# Changing a minibinder against a Thermogladius DUF721 protein

The binder covered a surface made mostly of beta strands on a DUF721 domain-containing protein from Thermogladius. Aromatic and methionine side chains shared this face with several arginines.

Target sequence: MAYIPRGVHPRVFNNMIRDLRGRGLWAERHSYSMRVMYEGRFVASLHFYPGYNIVEVRLYAESPQLNEKLKSLINGVIAQYLPEYRVDVKVIR

Starting minibinder, 84 residues: QEVRFSLAAIFDIFFDPDDPPSDRVRRQVIRYLERLAERGEGLGGLSPRQVRRLARLIRADYRRRRRNGEPSLSARRVYREIRQ

This is the structural model for those sequences.
Amino acid sequence: MAYIPRGVHPRVFNNMIRDLRGRGLWAERHSYSMRVMYEGRFVASLHFYPGYNIVEVRLYAESPQLNEKLKSLINGVIAQYLPEYRVDVKVIR
Amino acid sequence: QEVRFSLAAIFDIFFDPDDPPSDRVRRQVIRYLERLAERGEGLGGLSPRQVRRLARLIRADYRRRRRNGEPSLSARRVYREIRQ
Repeated sequence: MAYIPRGVHPRVFNNMIRDLRGRGLWAERHSYSMRVMYEGRFVASLHFYPGYNIVEVRLYAESPQLNEKLKSLINGVIAQYLPEYRVDVKVIR
Repeated sequence: QEVRFSLAAIFDIFFDPDDPPSDRVRRQVIRYLERLAERGEGLGGLSPRQVRRLARLIRADYRRRRRNGEPSLSARRVYREIRQ
């Protein structure tokens, strides 16, 4: 059974970025990776694998409370724009 | 525009063999580390001198990025080198 990769339309990424920025999470994309800044700090990265419908979310905040908030917000945005994606979350310490 | 990074984030960014950082991210991290050292500030238990050494190691890796085939240094090895 052949694997056929599927891309994410740039409009979807742009809408996700706009939504994140409206929540105070300054997102920037390079290819299939996004970096998320909050209050001038790099706090999360998202790594999209469109052929596998997986996004890996890495959380870098020092506060566990902030990491839980980031997890919740990012999950919600992914579910809204890419509901078929599995979200794998790691906290990087 | 300055972006701040934790030490853990820096090591995750630069020592993931499957997803190396973009040139932009590399420059942002190097600039941040150099600014810390200039202000006499440490990071994550590193002294300012150790922070400057970390920036130099990352910069050297950037200069060699076109020479494909060089193995990435492990985070533990890098941490040992900057503490010497």

The binder's opening loop lay along target residues 39 to 42, its first helix met target F42, R58 and Y60, and its second reached target E28 and R35. Every structure and outcome here came from computation rather than experiment. Residues belong to the binder unless marked as the target's.

## F to Y at position 5, A to E at 9, I to L at 13, V to D at 25

This mutant showed greatly reduced predicted binding compared with the starting design. F5, A9 and I13 had all rested against target F42. Placing a charge beside that ring may have been costly, but no reliable pose emerged to show it.

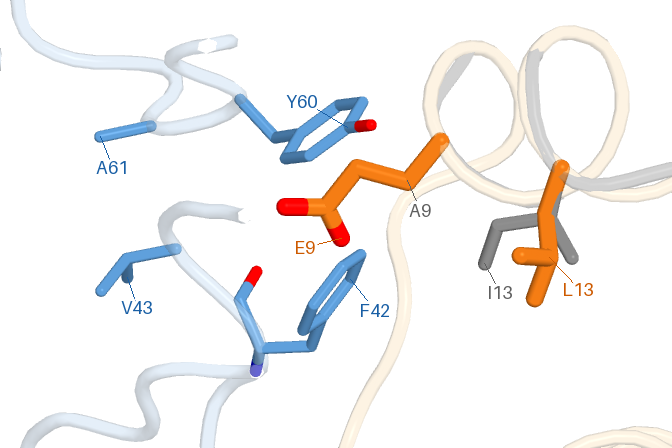
A9E and I13L overlaid on the earlier pose near target F42 and Y60, with old side chains gray, new ones orange and target residues blue. Each close-up shows one of several predicted models, with close polar atoms joined by dashes; the discussion ignores those that don't recur across predictions.

## R to K at position 4, S to Q at 6, D to N at 12, S to P at 22

Edited this way, the binder was expected to bind far less strongly, and its placement became uncertain. D12 had formed a salt bridge with target R58, which neutral asparagine cannot reproduce, though any of the changes could have contributed.

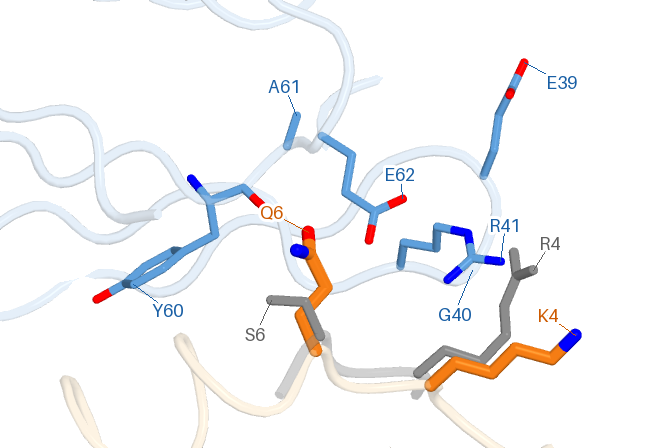
R4K and S6Q near target R41, Y60 and E62.

## R to K at position 4, A to F at 8, A to V at 9, D to M at 16

The predicted call was much weaker binding. A8 had touched target R93, A9 target F42 and Y60, and D16 had paired with target R58. Crowding or lost charge was plausible, but there was no dependable complex to inspect.

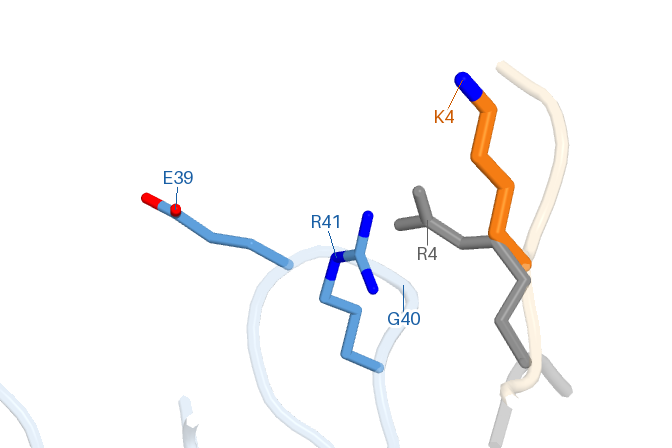
R4K beside target E39, G40 and R41.

## A to L at position 8, I to V at 13, Q to N at 28

These changes badly hurt predicted binding and left the pose unresolved. Leucine added bulk where A8 had met target R93, while valine shortened the side chain that had reached target F42. Neither effect was isolated.

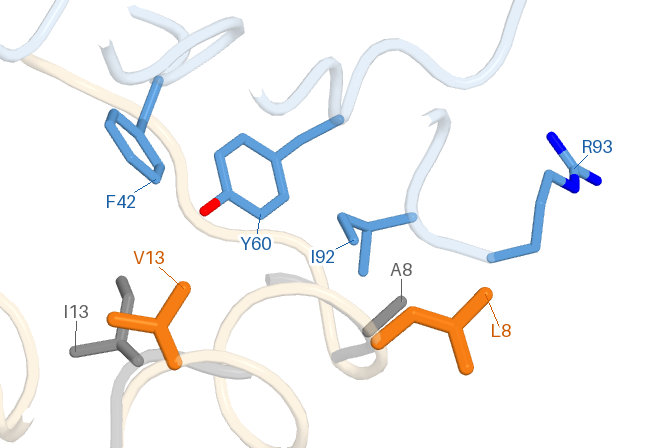
A8L and I13V overlaid on the earlier pose near target F42 and R93.

## V to F at position 25

This mutant showed improved predicted binding and became the current lead. Valine had touched only target R35; phenylalanine kept that contact and reached target F42, while V3 gained contact with target R41. The larger ring probably covered nonpolar surface beyond valine's reach.

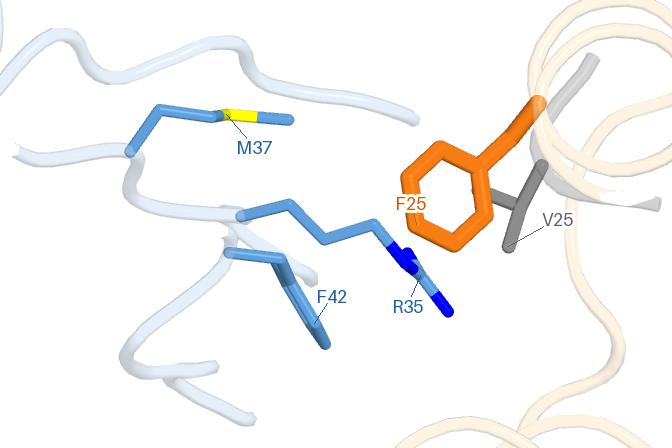
V25F near target R35, M37 and F42.

## S to T at position 6, A to P at 8, I to E at 13, A to R at 75

With these changes, the binder was predicted to bind more strongly, and all were carried forward. Like isoleucine, E13 lay against target F42, but it added salt bridges to target R35 and R58 and hydrogen bonds to target S45 and Y60. Glutamate suits such mixed sites because its carbon stem can pack while its charged tip finds polar partners.

T6 settled against target E62, P8 kept the contact with target R93, and F25 now reached target M37. R75 had no lasting contact. E13 looked the likeliest contributor, although this mutant did not isolate it.

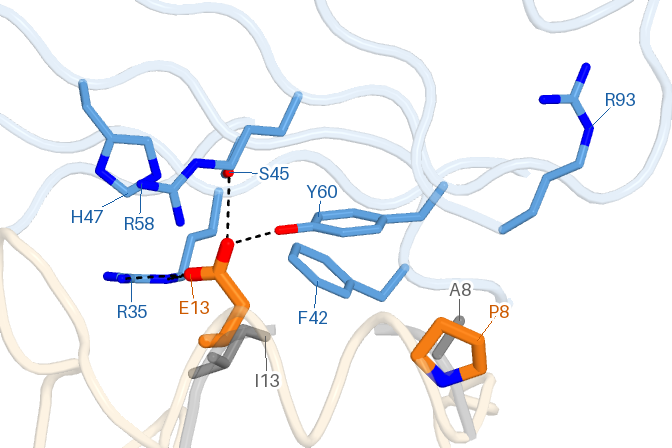
I13E and A8P with target R35, F42, R58, Y60 and R93.

## R to S at position 4, D to E at 18, D to G at 19, F to V at 25

The prediction here was sharply reduced binding, with no trustworthy pose. The ring spanning target R35, M37 and F42 was gone. Since valine had allowed a pose in the starting design, the accompanying changes may also have mattered.

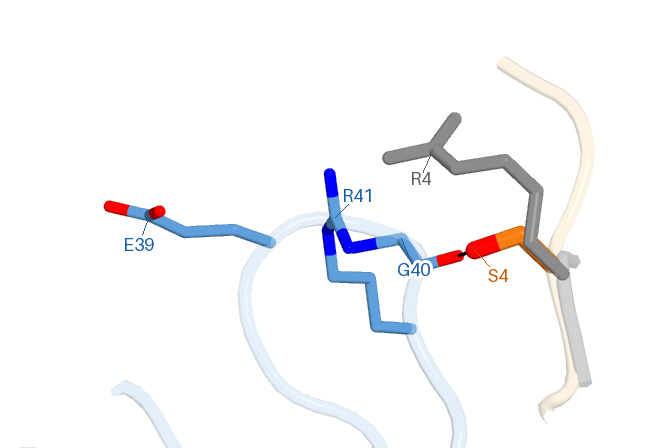
R4S beside target E39, G40 and R41.

## F to L at position 11, Y to F at 79, R to L at 83

These changes were roughly neutral for predicted binding and were not kept. None of the positions touched the target consistently, before or after.

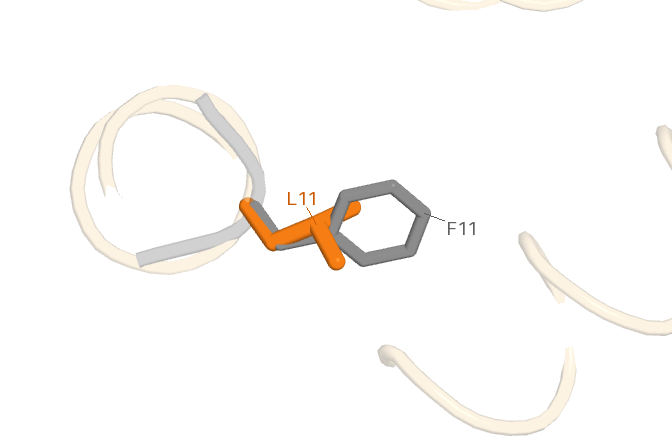
F11L, with no target residue close enough to draw.

## D to G at position 18, P to L at 20, N to T at 68

This mutant showed improved computed binding and became the current lead. Position 18 lost a glancing contact with target Y49, L20 only grazed target H30, and T68 stayed off the interface. D12 even lost its salt bridge to target R58 and hydrogen bond to target Y60. The contacts did not explain the gain.

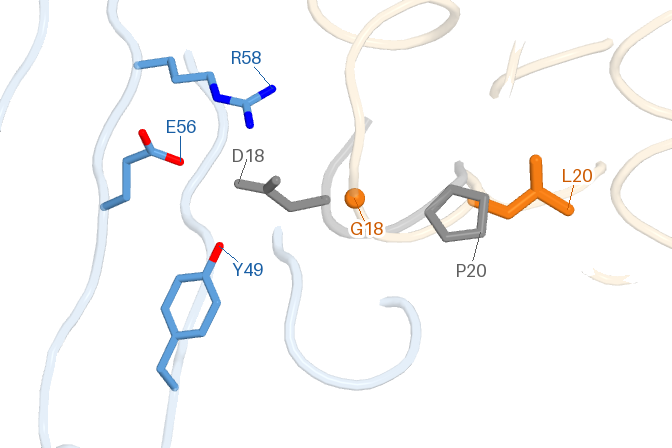
P20L and D18G with target Y49, E56 and R58.

## R to Y at position 24

So changed, the binder was expected to bind about as strongly, and R24 was retained. Tyrosine gave up the salt bridge to target E28, but S22 gained a hydrogen bond to that residue, perhaps compensating.

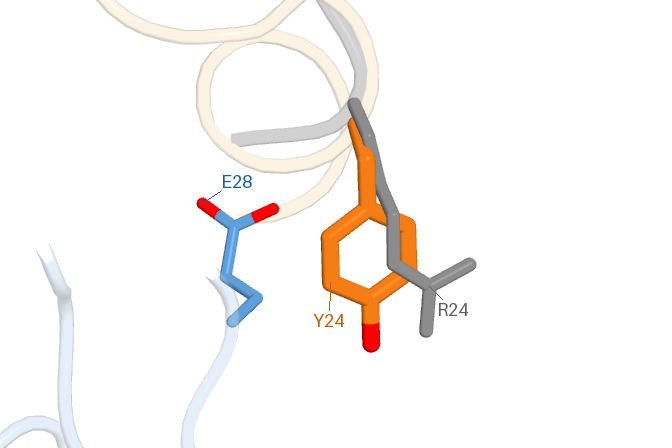
R24Y beside target E28.

## E to I at position 13

The predicted call for this reversal was reduced binding. Isoleucine still touched target F42 but lost the polar bonds to target R35, S45, R58 and Y60. D12 regained its earlier bonds to target R58 and Y60, apparently too little to compensate. This single change isolated glutamate's value.

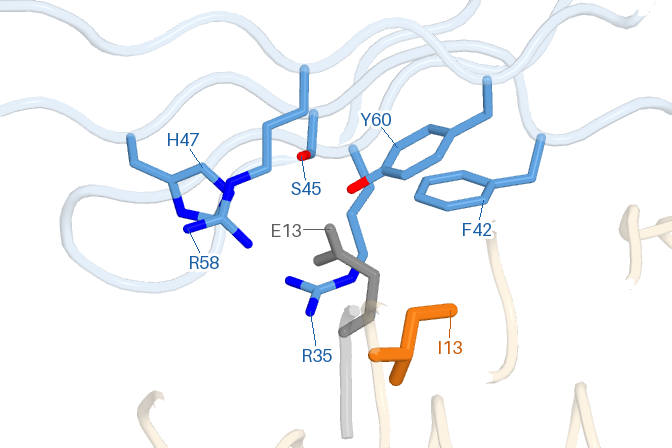
E13I among target R35, F42, S45, R58 and Y60.

## R to D at position 4, D to S at 19, Q to N at 28

These changes hurt predicted binding severely, leaving no credible pose. D19 and Q28 had only brushed the target, whereas R4 had hydrogen-bonded to the backbone of target E39, G40 and F42. Aspartate might have unsettled that strand-like pairing, despite complementing the charge of target R41.

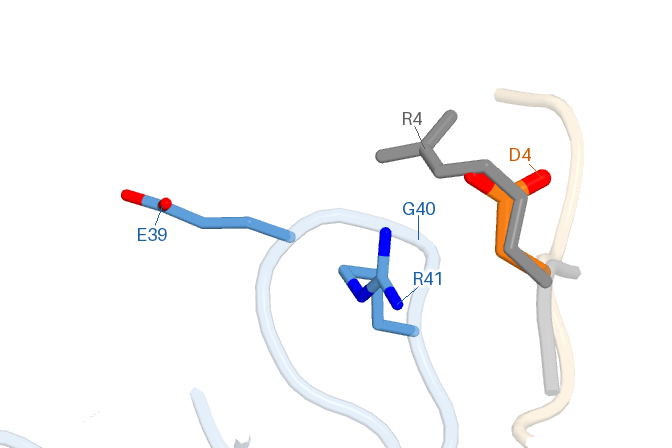
R4D beside target E39, G40 and R41.

## T to N at position 6, E to R at 13, D to F at 19, F to E at 25

This mutant showed far weaker modelled binding and could not be placed reliably. It put a positive charge where E13 had joined target R35 and R58, and replaced the F25 ring with an acid. Either could have been damaging.

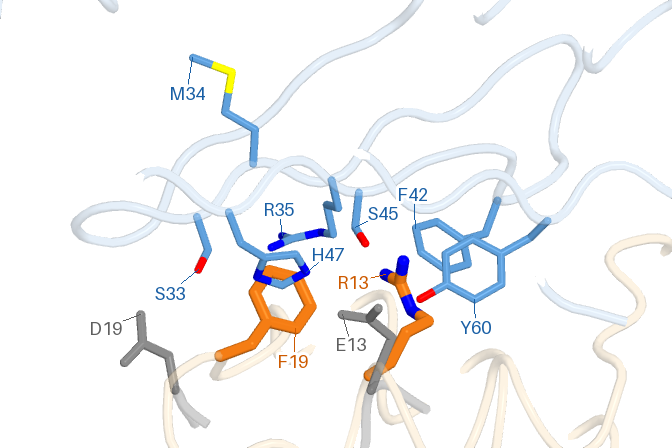
E13R and D19F near target S33, R35, F42 and Y60.

## E to D at position 2, P to R at 21, F to Q at 25

With these changes, the binder was predicted to hold much less strongly, and its pose was uncertain. E2 and P21 had made only marginal contacts, so losing F25's packing against target R35, M37 and F42 seemed the likelier cause.

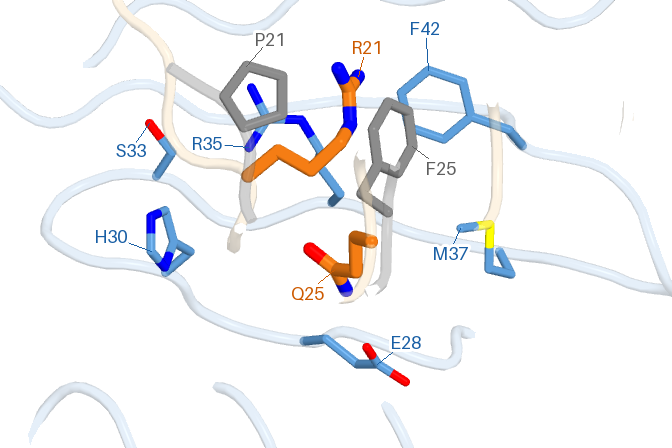
F25Q and P21R overlaid on the earlier pose near target H30, R35, M37 and F42.

## F to R at position 25

The prediction was a large drop in binding. This change alone left the binder without a dependable pose. Arginine probably fitted poorly against nonpolar target M37 and F42, and may have been repelled by target R35.

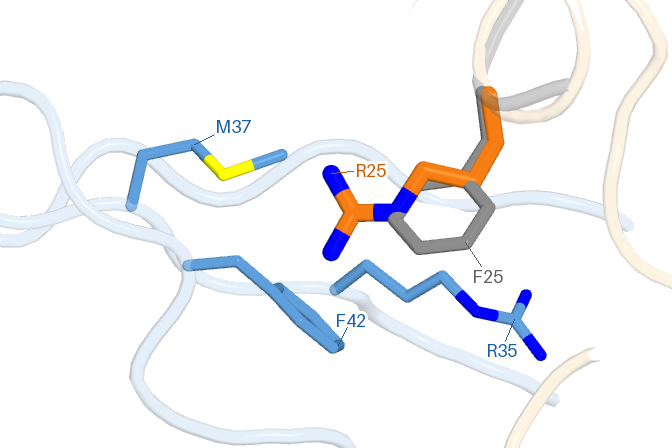
F25R overlaid on the earlier pose near target R35, M37 and F42.

## R to E at position 4, E to Y at 13, P to L at 21, S to Y at 22

These changes greatly hurt predicted binding. E4 kept the backbone bonds to target G40 and F42 and gained a salt bridge to target R41, while L21 took over position 22's contact with target H30. Y13 lay against target R35, F42 and S45 without glutamate's polar bonds, a loss that plausibly outweighed the new salt bridge.

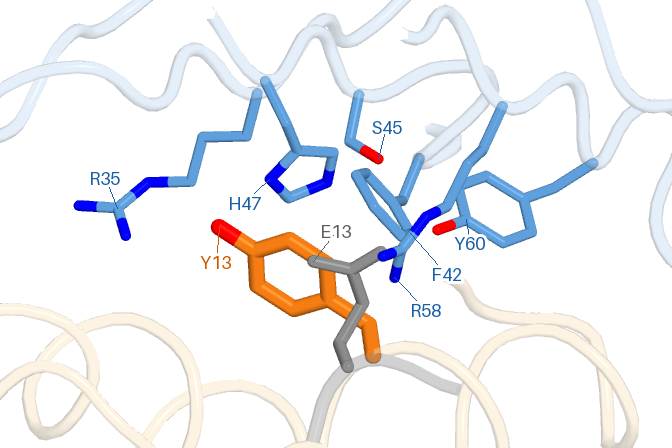
E13Y among target R35, F42, S45 and R58.

## R to H at position 4, D to K at 19, R to Q at 24

This mutant showed reduced predicted binding. H4 preserved the backbone pairing but lost contact with target E39 and R41, and Q24 no longer reached target E28. K19 met target H47 and Y49, while the salt bridge to target R58 passed from E13 to D12. No single cause could be assigned.

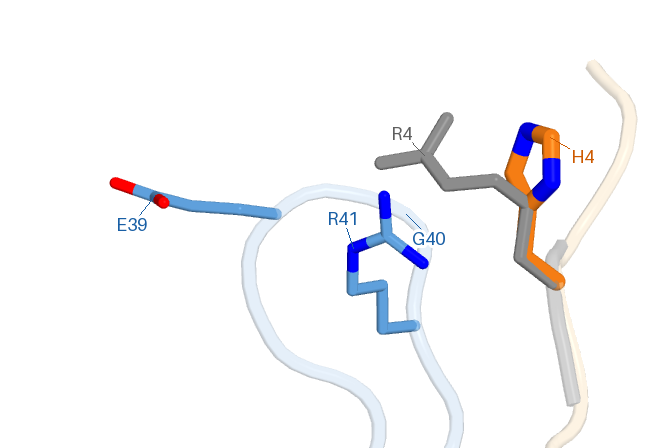
R4H beside target E39, G40 and R41.

## E to H at position 2, T to R at 6, F to L at 25

After these changes, the binder was expected to bind far less strongly, with no well-defined pose. Leucine may have been a poor substitute for F25's flat ring, though a bulky arginine where T6 had met target E62 could also have interfered.

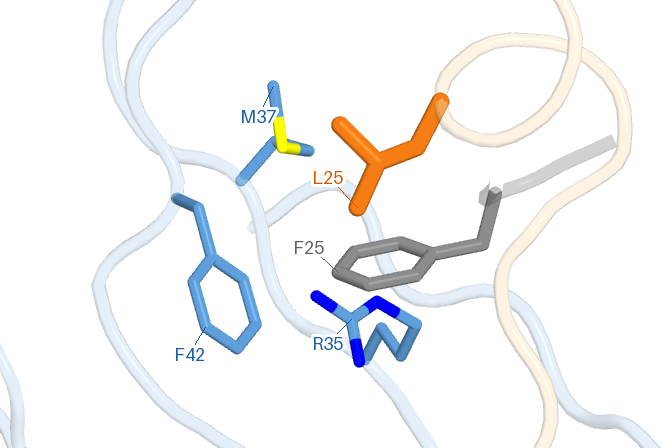
F25L near target R35, M37 and F42.

## The final design and what the target favored

The best design combined V25F, S6T, A8P, I13E, A75R, D18G, P20L and N68T. Its predicted binding was far better than the starting design's, and its interface was modelled with confidence.

Final sequence: QEVRFTLPAIFDEFFDPGDLPSDRFRRQVIRYLERLAERGEGLGGLSPRQVRRLARLIRADYRRRRRTGEPSLSRRRVYREIRQ

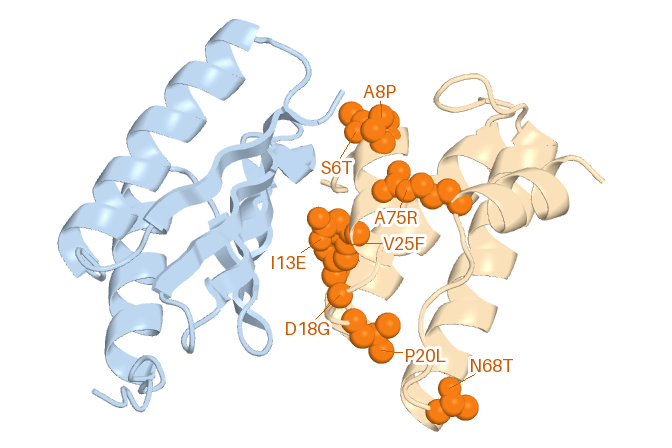
The final complex, with the target pale blue, the binder pale orange and side chains that differ from the start as orange spheres.

The predictions favored surrounding target F42 with V3, F5, a small A9 and, most clearly, E13 and F25. Position 25 did best with an aromatic ring spanning target R35, M37 and F42. Position 13 did best with glutamate linking target R35 and R58 and hydrogen-bonding to target S45 and Y60. The opening loop paired with the target's backbone through R4; every mutant replacing that arginine fared worse, though always alongside other changes.

The predictions argued against removing the acid at 13 or putting arginine at 25 and, less directly, against smaller or polar side chains at 25. Position 24 tolerated tyrosine despite losing its salt bridge.